Designing a minibinder for a Lawsonibacter Hpt domain-containing protein

How can a small protein grip a surface where greasy side chains lie among charged ones? Covering nonpolar groups is favorable, but a charge stripped of water needs a partner. This is the problem posed by a mostly helical site on an Hpt domain-containing protein from Lawsonibacter. All structures and outcomes here are model predictions, and experiments might show something different.

The target, possibly one domain of the protein: MEQNRWDALQNAGIDLPDALRRMAGNTELLEKFLMRFPEDDNFGILGRALDGADWDTALIAVHTLKGISGNLGMGRLCQCCCRMVEQLRAGDTAGARASYNELAGVYRALCGALKGGV

The starting 81-residue binder: NAIIEALRVVEESNDEEVIRQLLELLQKLLENAEGAEEFFLFSLAYDVQDALEEGEDPRDAARELIERLIKWQKRQAAAAQ

Computed backbone of the complex, before any changes:
């Protein structure tokens, strides 16, 4: 990965040193998941499940998104996902729907940064 | 077969190695995985590390990972119907 790209992603809030450490220095694996992150459909599944009041599906999707974002150094998104996991486990479905807007904004900003390069 | 290998790791590894061995297994599975399976396996590694940082027993964290694998594979089989 180019240094300018690396710096741009870090400025977008991605903790690349932490993500690389979690992958035992496997830069190719890190780059693979970063570049394909916008293609993963868990965010889409989450939105549709919340709209349809399918709370079990919503929990699976946001829990998976939590793990993906945590490994990739996307700390803000990971925190949003963790909050929603807790809300759904507690039966606070209204809270989970209200939390979706911040989560979606953070997610879309990350996807924009990953698709935008130089 | 992923479930069988994960159960073997839990049975054969001591507490200090069980998580490292499971993470190694997940990485091997990732080399052959595609699409949604790939991202799901990727997400499991984080949950295991997070559980340990919160002070969970390594064996309990490992068993929870195996339960998630079982549920995932059941959903994959049902979706193929």
């Amino acid at each position: 990965m180019e240094q300018n790209r690396w710096d741009a992603l870090q400025n977008a809030g991605i903790d690349l040193p932490d993500a690389l450490r979690r992958m035992a220095g496997n830069t190719e694996l890190l780059e693979k998941f970063l570049m394909r992150f916008p293609e993963d459909d868990n965010f889409g599944i989450l939105g549709r499940a919340l709209d349809g009041a399918d709370w079990d599906t919503a929990l699976i999707a946001v829990h998976t998104l939590k793990g993906i974002s945590g490994n990739l150094g996307m700390g803000r998104l990971c925190q949003c996902c963790c909050r929603m996991v807790e809300q759904l486990r507690a039966g606070d479905t209204a809270g989970a729907r209200a939390s979706y807007n911040e989560l979606a904004g953070v997610y879309r900003a990350l996807c924009g940064a990953l698709k935008g390069g130089v | 077969n992923a479930i069988i290998e994960a159960l073997r790791v839990v049975e054969e590894s001591n507490d200090e190695e069980v998580i490292r061995q499971l993470l190694e297994l997940l990485q091997k599975l990732l080399e052959n995985a595609e699409g949604a399976e790939e991202f799901f396996l990727f997400s499991l590694a984080y949950d295991v590390q997070d559980a340990l940082e919160e002070g969970e027993d390594p064996r309990d964290a490992a068993r929870e990972l195996i339960e998630r694998l079982i549920k995932w594979q059941k959903r994959q089989a049902a979706a193929a119907q």

Each trial mutates the parent, meaning the best design so far, and mutations are carried forward only where stated.

After the F39W and R75K mutations, does binding to the target go down? No, it is predicted to go up, and both are kept. On binder helix 3, Trp39 covers the same target residues as the phenylalanine: Phe33, Arg36, Phe37, Asp40 and Ile68. On helix 4, Lys75 retains the arginine's contact with target Ile60 and adds a salt bridge to Asp54 and a hydrogen bond to Thr57. The broader ring, the new polar pairings or both could be responsible.

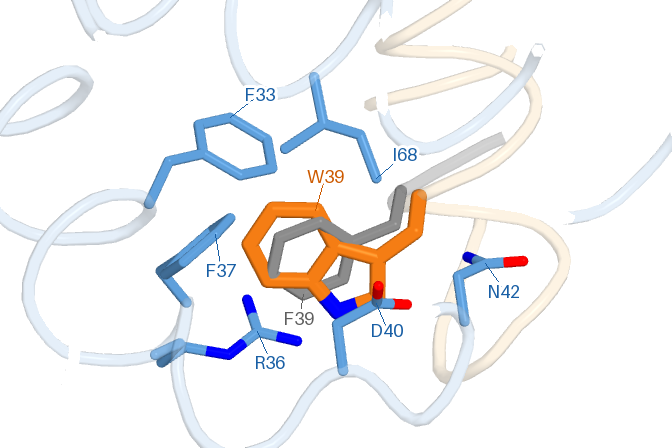
F39W beside target Phe33, Arg36, Phe37 and Ile68, with the old side chain gray, the new one orange and target residues blue. Only one of the repeated predictions is pictured each time, with dashes for its possible hydrogen bonds; the text counts only contacts that most of the models share.

If you try R68Y, what do you anticipate for binding? A steep predicted decline. Binder Arg68 rests against target His63, whereas the tyrosine variant has no reliable docked position. A rigid ring may be a poor substitute for a flexible, charged chain.

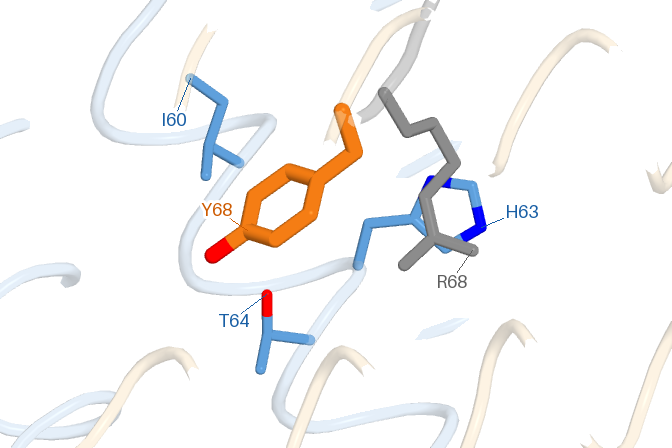
R68Y laid onto the parent's pose, near target Ile60, His63 and Thr64.

Is the variant with F42M and E64R a poorer binder than the parent? Yes, it is modelled as far poorer. Binder Met42 keeps the phenylalanine's contacts with target Met23, Phe33, Ile68, Asn71 and Leu72, but reversing the charge of binder Glu64 removes a salt bridge to target Arg89. That loss is a plausible cause, though the missing ring may also matter.

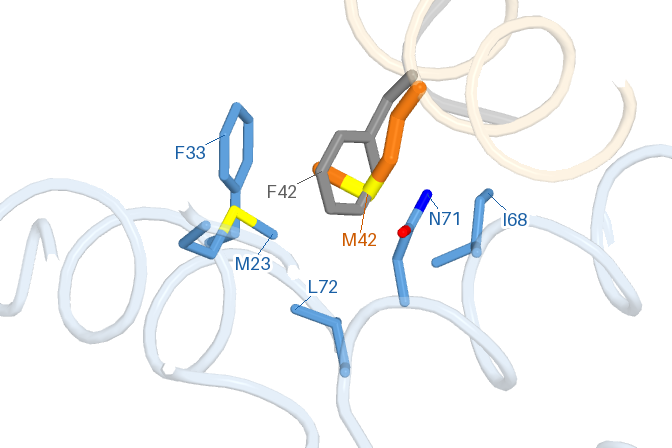
F42M among target Met23, Phe33, Ile68, Asn71 and Leu72.

How does a design with F40N and A45S compare with the parent? It is predicted to underperform. Binder Phe40 lies against target Thr64, a contact asparagine does not hold, while binder Ser45 turns a glancing contact with target Asn71 into a hydrogen bond. Among other shifts, binder Arg68 leaves target His63 and binder Lys75 loses its polar pairings. The losses seem to outweigh the gains.

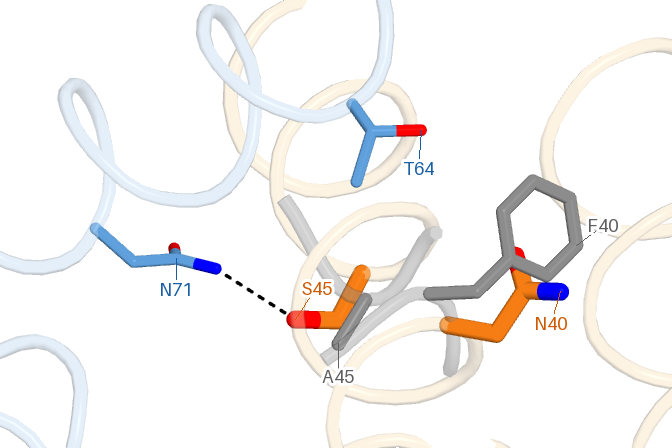
A45S and F40N with target Thr64 and Asn71.

After the F42W mutation, does binding go down? Yes, it is predicted to fall sharply. Binder Phe42 sits in a largely nonpolar target pocket, and with tryptophan the binder cannot be placed with confidence. The double ring is probably too large.

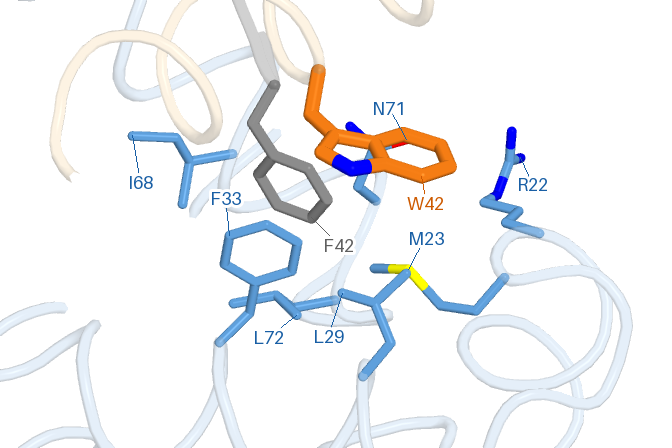
F42W with target Met23, Leu29, Phe33, Ile68 and Leu72.

What would you anticipate from F42L? A decline in predicted binding. Binder Leu42 retains target Phe33, Ile68 and the backbone hydrogen bond to Asn71, but no longer reaches Met23 or Leu72. Being hydrophobic is apparently not enough: the side chain must also fit the pocket.

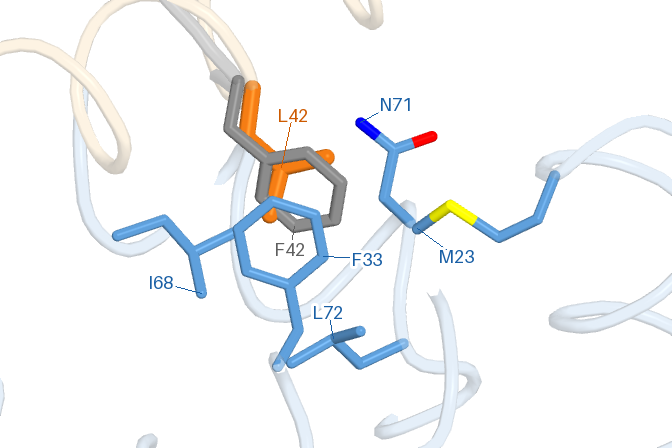
F42L with target Met23, Phe33, Ile68, Asn71 and Leu72.

Do E38G and S43R make a poorer binder than the parent? Yes, a far poorer one in the prediction, with no trustworthy bound arrangement. In the parent, Glu38 forms salt bridges with target Lys32 and Arg36, and binder Ser43 lies against target Thr64 and Gly67. Glycine cannot make those bridges, and arginine may crowd the target helix, so either could be to blame.

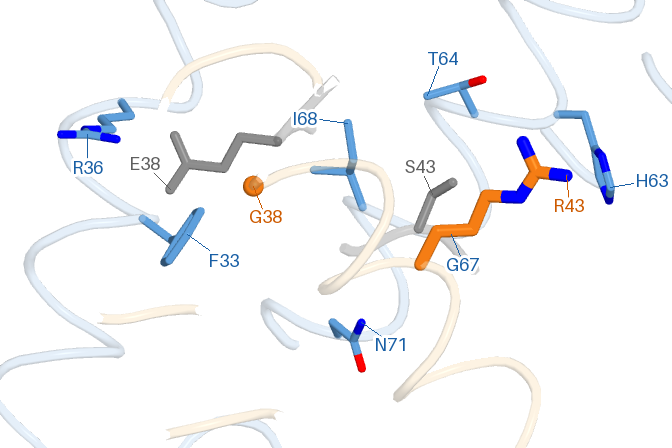
S43R and E38G with target Phe33, Arg36, Thr64 and Gly67.

How do A45I and W72Q affect the binder? It is expected to underperform the parent. Binder Ile45 loses the alanine's faint contact with target Asn71, and binder Gln72 only grazes target Ile60, as the tryptophan does. New interactions appear elsewhere, so the contacts do not readily explain the decline.

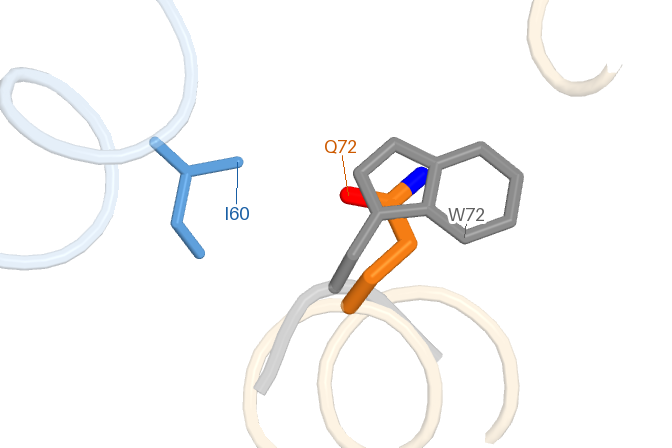
W72Q beside target Ile60.

After the Y46S mutation, does binding go down? Yes, computed binding drops. Binder Tyr46 spreads across target Arg22, Gly67, Gly70, Asn71 and Cys78. Serine hydrogen-bonds to Arg22 and the Gly67 backbone but covers less, and salt bridges gained elsewhere do not compensate. Glycines leave a flat patch on a helix, which likely suits a ring.

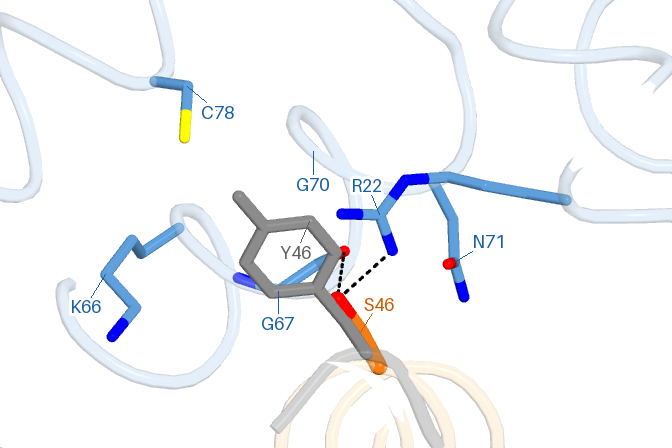
Y46S with target Arg22, Gly67, Gly70, Asn71 and Cys78.

If you try W39Y with F42I, what do you anticipate? A large predicted decline, with no convincing docked structure. Binder Trp39 and Phe42 both press on target Phe33 and Ile68, so shrinking them together may undermine a shared hydrophobic core. Their separate effects are unknown.

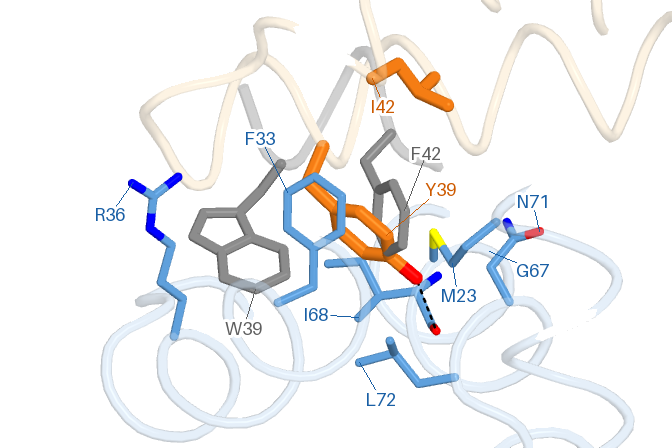
W39Y and F42I with target Met23, Phe33, Arg36 and Ile68.

Is the S43G variant a poorer binder than the parent? No, it is predicted to be better, and it becomes the parent. Where serine presses on target Thr64 and Gly67, glycine only brushes them and Ile68. Binder Asp47 gains a salt bridge to target Lys66, and binder Arg68 a hydrogen bond to target His63. Glycine usually costs helix stability, but here it may let the helices settle together so that neighboring side chains reach their partners.

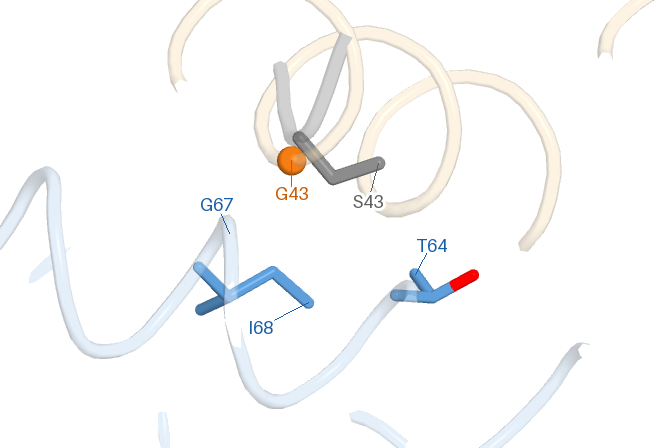
S43G facing target Thr64, Gly67 and Ile68.

How does a design with F40T and R68N compare with this parent? It is predicted to underperform badly, and its placement is uncertain. Shorter side chains may forfeit both binder Phe40's contact with target Thr64 and binder Arg68's hold on target His63.

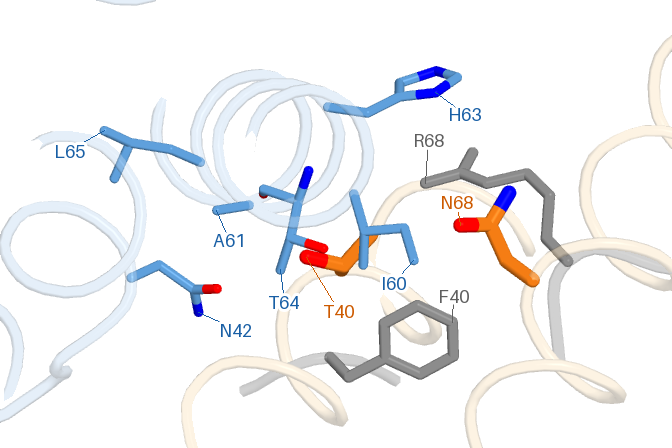
R68N and F40T laid onto the parent's pose, near target Ile60, His63 and Thr64.

After the F42L and K71E mutations, does binding go down? Yes, steeply in the model, which finds no dependable complex. In the parent, Lys71 pairs with target Asp56 and touches Ile60, so glutamate would bring like charges together. F42L alone does less harm in an earlier parent, suggesting that the charge reversal adds to the cost.

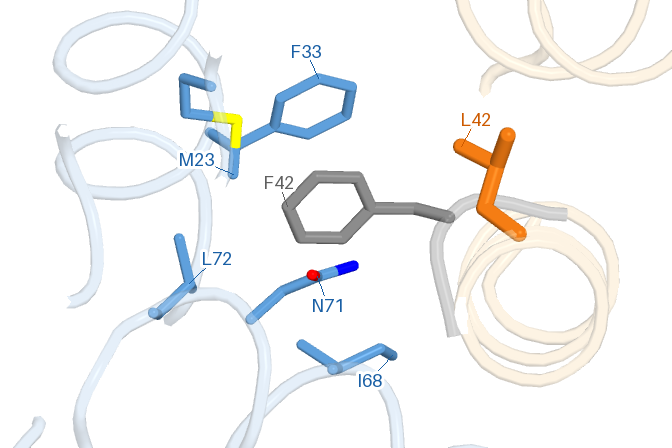
F42L laid onto the parent's pose, among target Met23, Phe33, Ile68 and Leu72.

What outcome would you anticipate for R68T? A large decline in predicted binding, with no reliable docking. Threonine is probably too short to reproduce binder Arg68's packing and hydrogen bond with target His63.

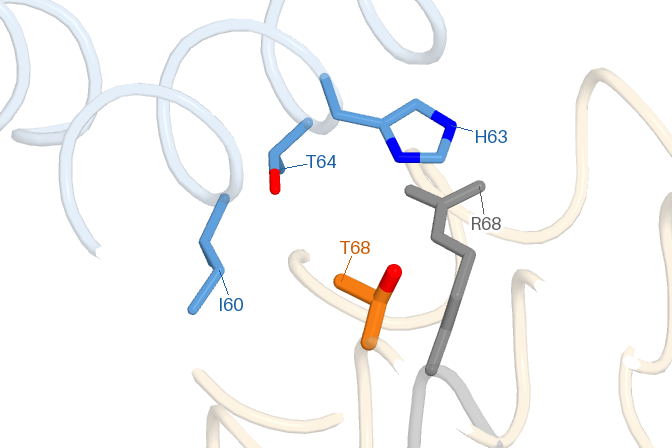
R68T near target Ile60, His63 and Thr64.

Is the variant with Q21A and K71L a poorer binder than the parent? Yes, it is modelled as poorer. Binder position 21 has no lasting target contact before or after. Binder Leu71 still touches target Ile60 but gives up the salt bridge to Asp56, which seems the likelier cause.

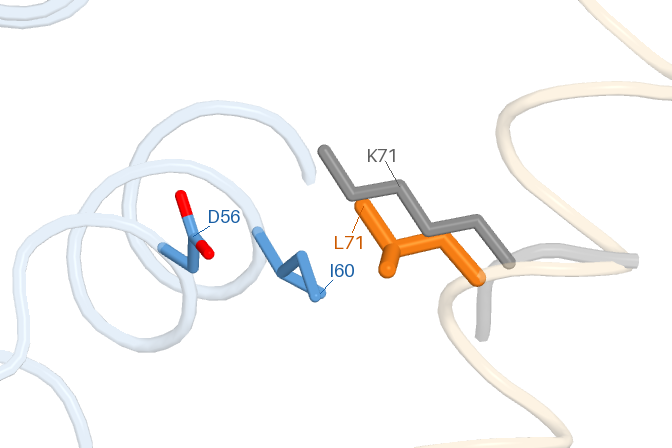
K71L beside target Asp56 and Ile60.

How does W72F affect the binder? It is expected to underperform the parent. Either ring at binder position 72 merely skims target Ile60, so the contacts leave this result unexplained.

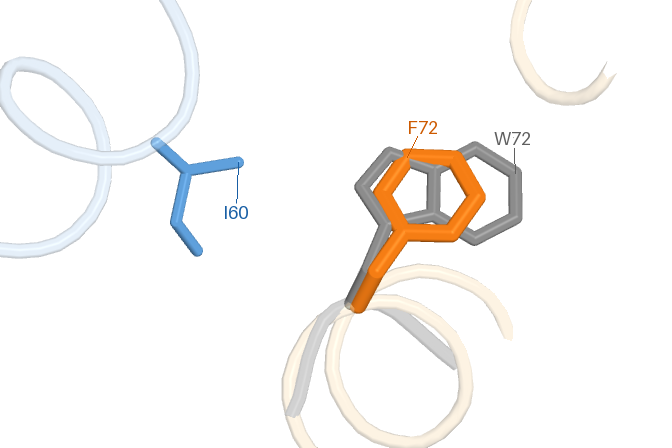
W72F beside target Ile60.

After the R68L mutation, does binding go down? Yes, it is predicted to fall a long way. Binder Leu68 nestles against target Leu59, Ile60 and His63 but cannot make the arginine's hydrogen bond to His63. Taken with the other replacements here, this suggests a need for both reach and a charged, hydrogen-bonding tip.

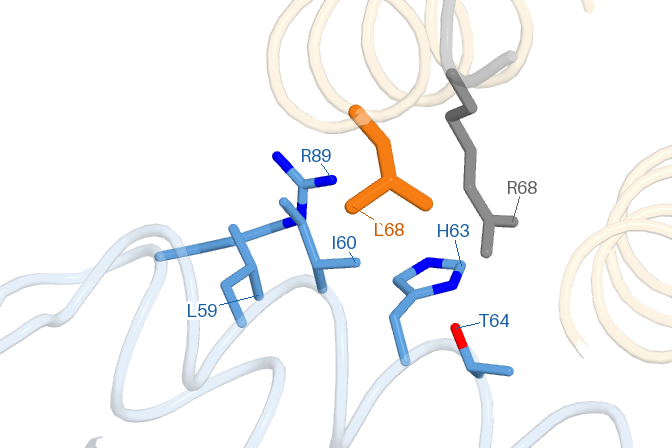
R68L with target Leu59, Ile60 and His63.

If you try Q27R, what do you anticipate? A predicted improvement, and the mutation is kept. Neither glutamine nor arginine at this position on binder helix 2 holds a persistent target contact, so the interface offers no direct explanation.

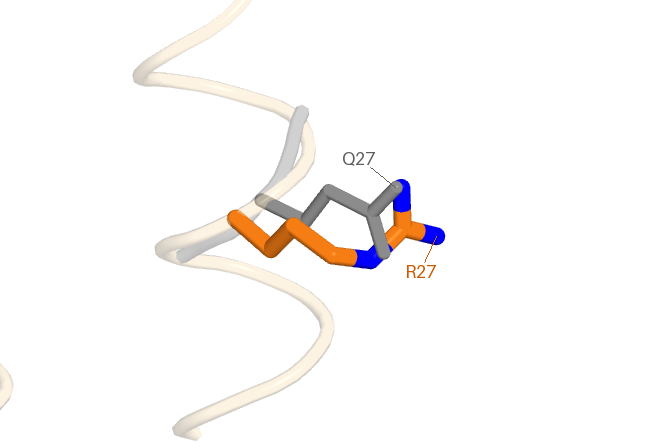
Q27R, with no target residue close enough to be drawn.

Is the D47S variant a poorer binder than the parent? Yes, it is computed to be far poorer. Binder Asp47 forms a salt bridge with target Lys66, while the short, neutral serine finds no regular partner. Losing that charge pair probably accounts for the drop.

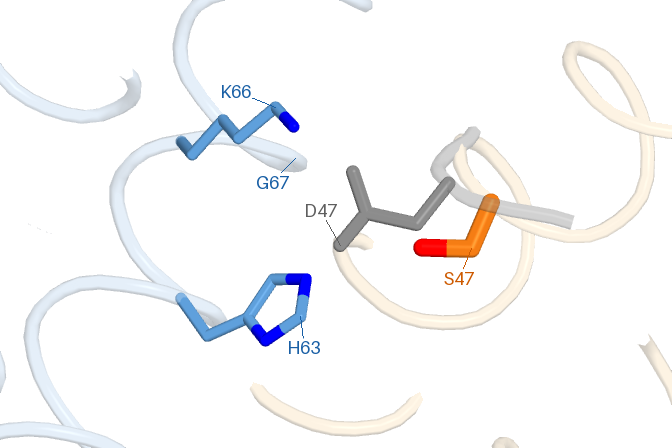
D47S near target His63, Lys66 and Gly67.

The best design carries Q27R, F39W, S43G and R75K. It is predicted to bind far better than the start, and its interface is modelled with confidence.

Its sequence: NAIIEALRVVEESNDEEVIRQLLELLRKLLENAEGAEEWFLFGLAYDVQDALEEGEDPRDAARELIERLIKWQKKQAAAAQ

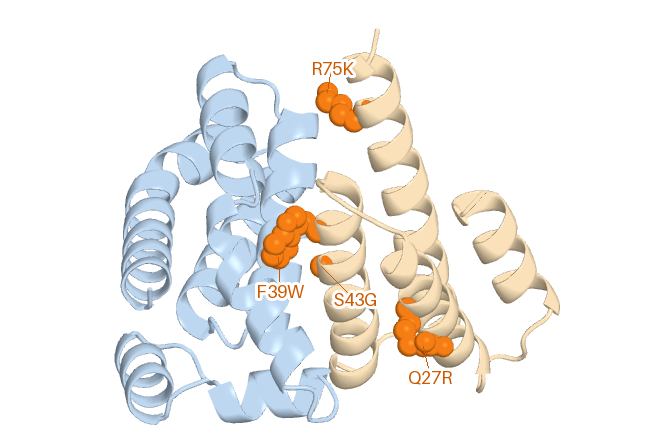
The whole final complex, with the target pale blue, the binder pale orange and side chains that differ from the start as orange spheres.

What does this target want from a binder? The predictions favor an aromatic core on binder helix 3: Trp39 over target Phe33 and Phe37, Phe42 in the pocket reaching target Met23 and Leu72, and Tyr46 across target Gly67 and Gly70. They prefer glycine to serine at binder position 43. Binder Phe40 adds contact with target Thr64, though it, like Trp39, is tested only in paired mutations.

Around this core they favor specific polar partners. The clearest cases are binder Asp47 with target Lys66 and binder Arg68 with target His63. Paired mutations give less direct support to binder Glu38 and Glu64, facing the target's basic residues, and binder Lys71 and Lys75, near its aspartates. Binder Arg27 and Trp72 are also favored, for unclear reasons. The predictions argue against resizing binder Phe42, trading its aromatic neighbors for small polar side chains, replacing binder Arg68, or removing or reversing paired charges.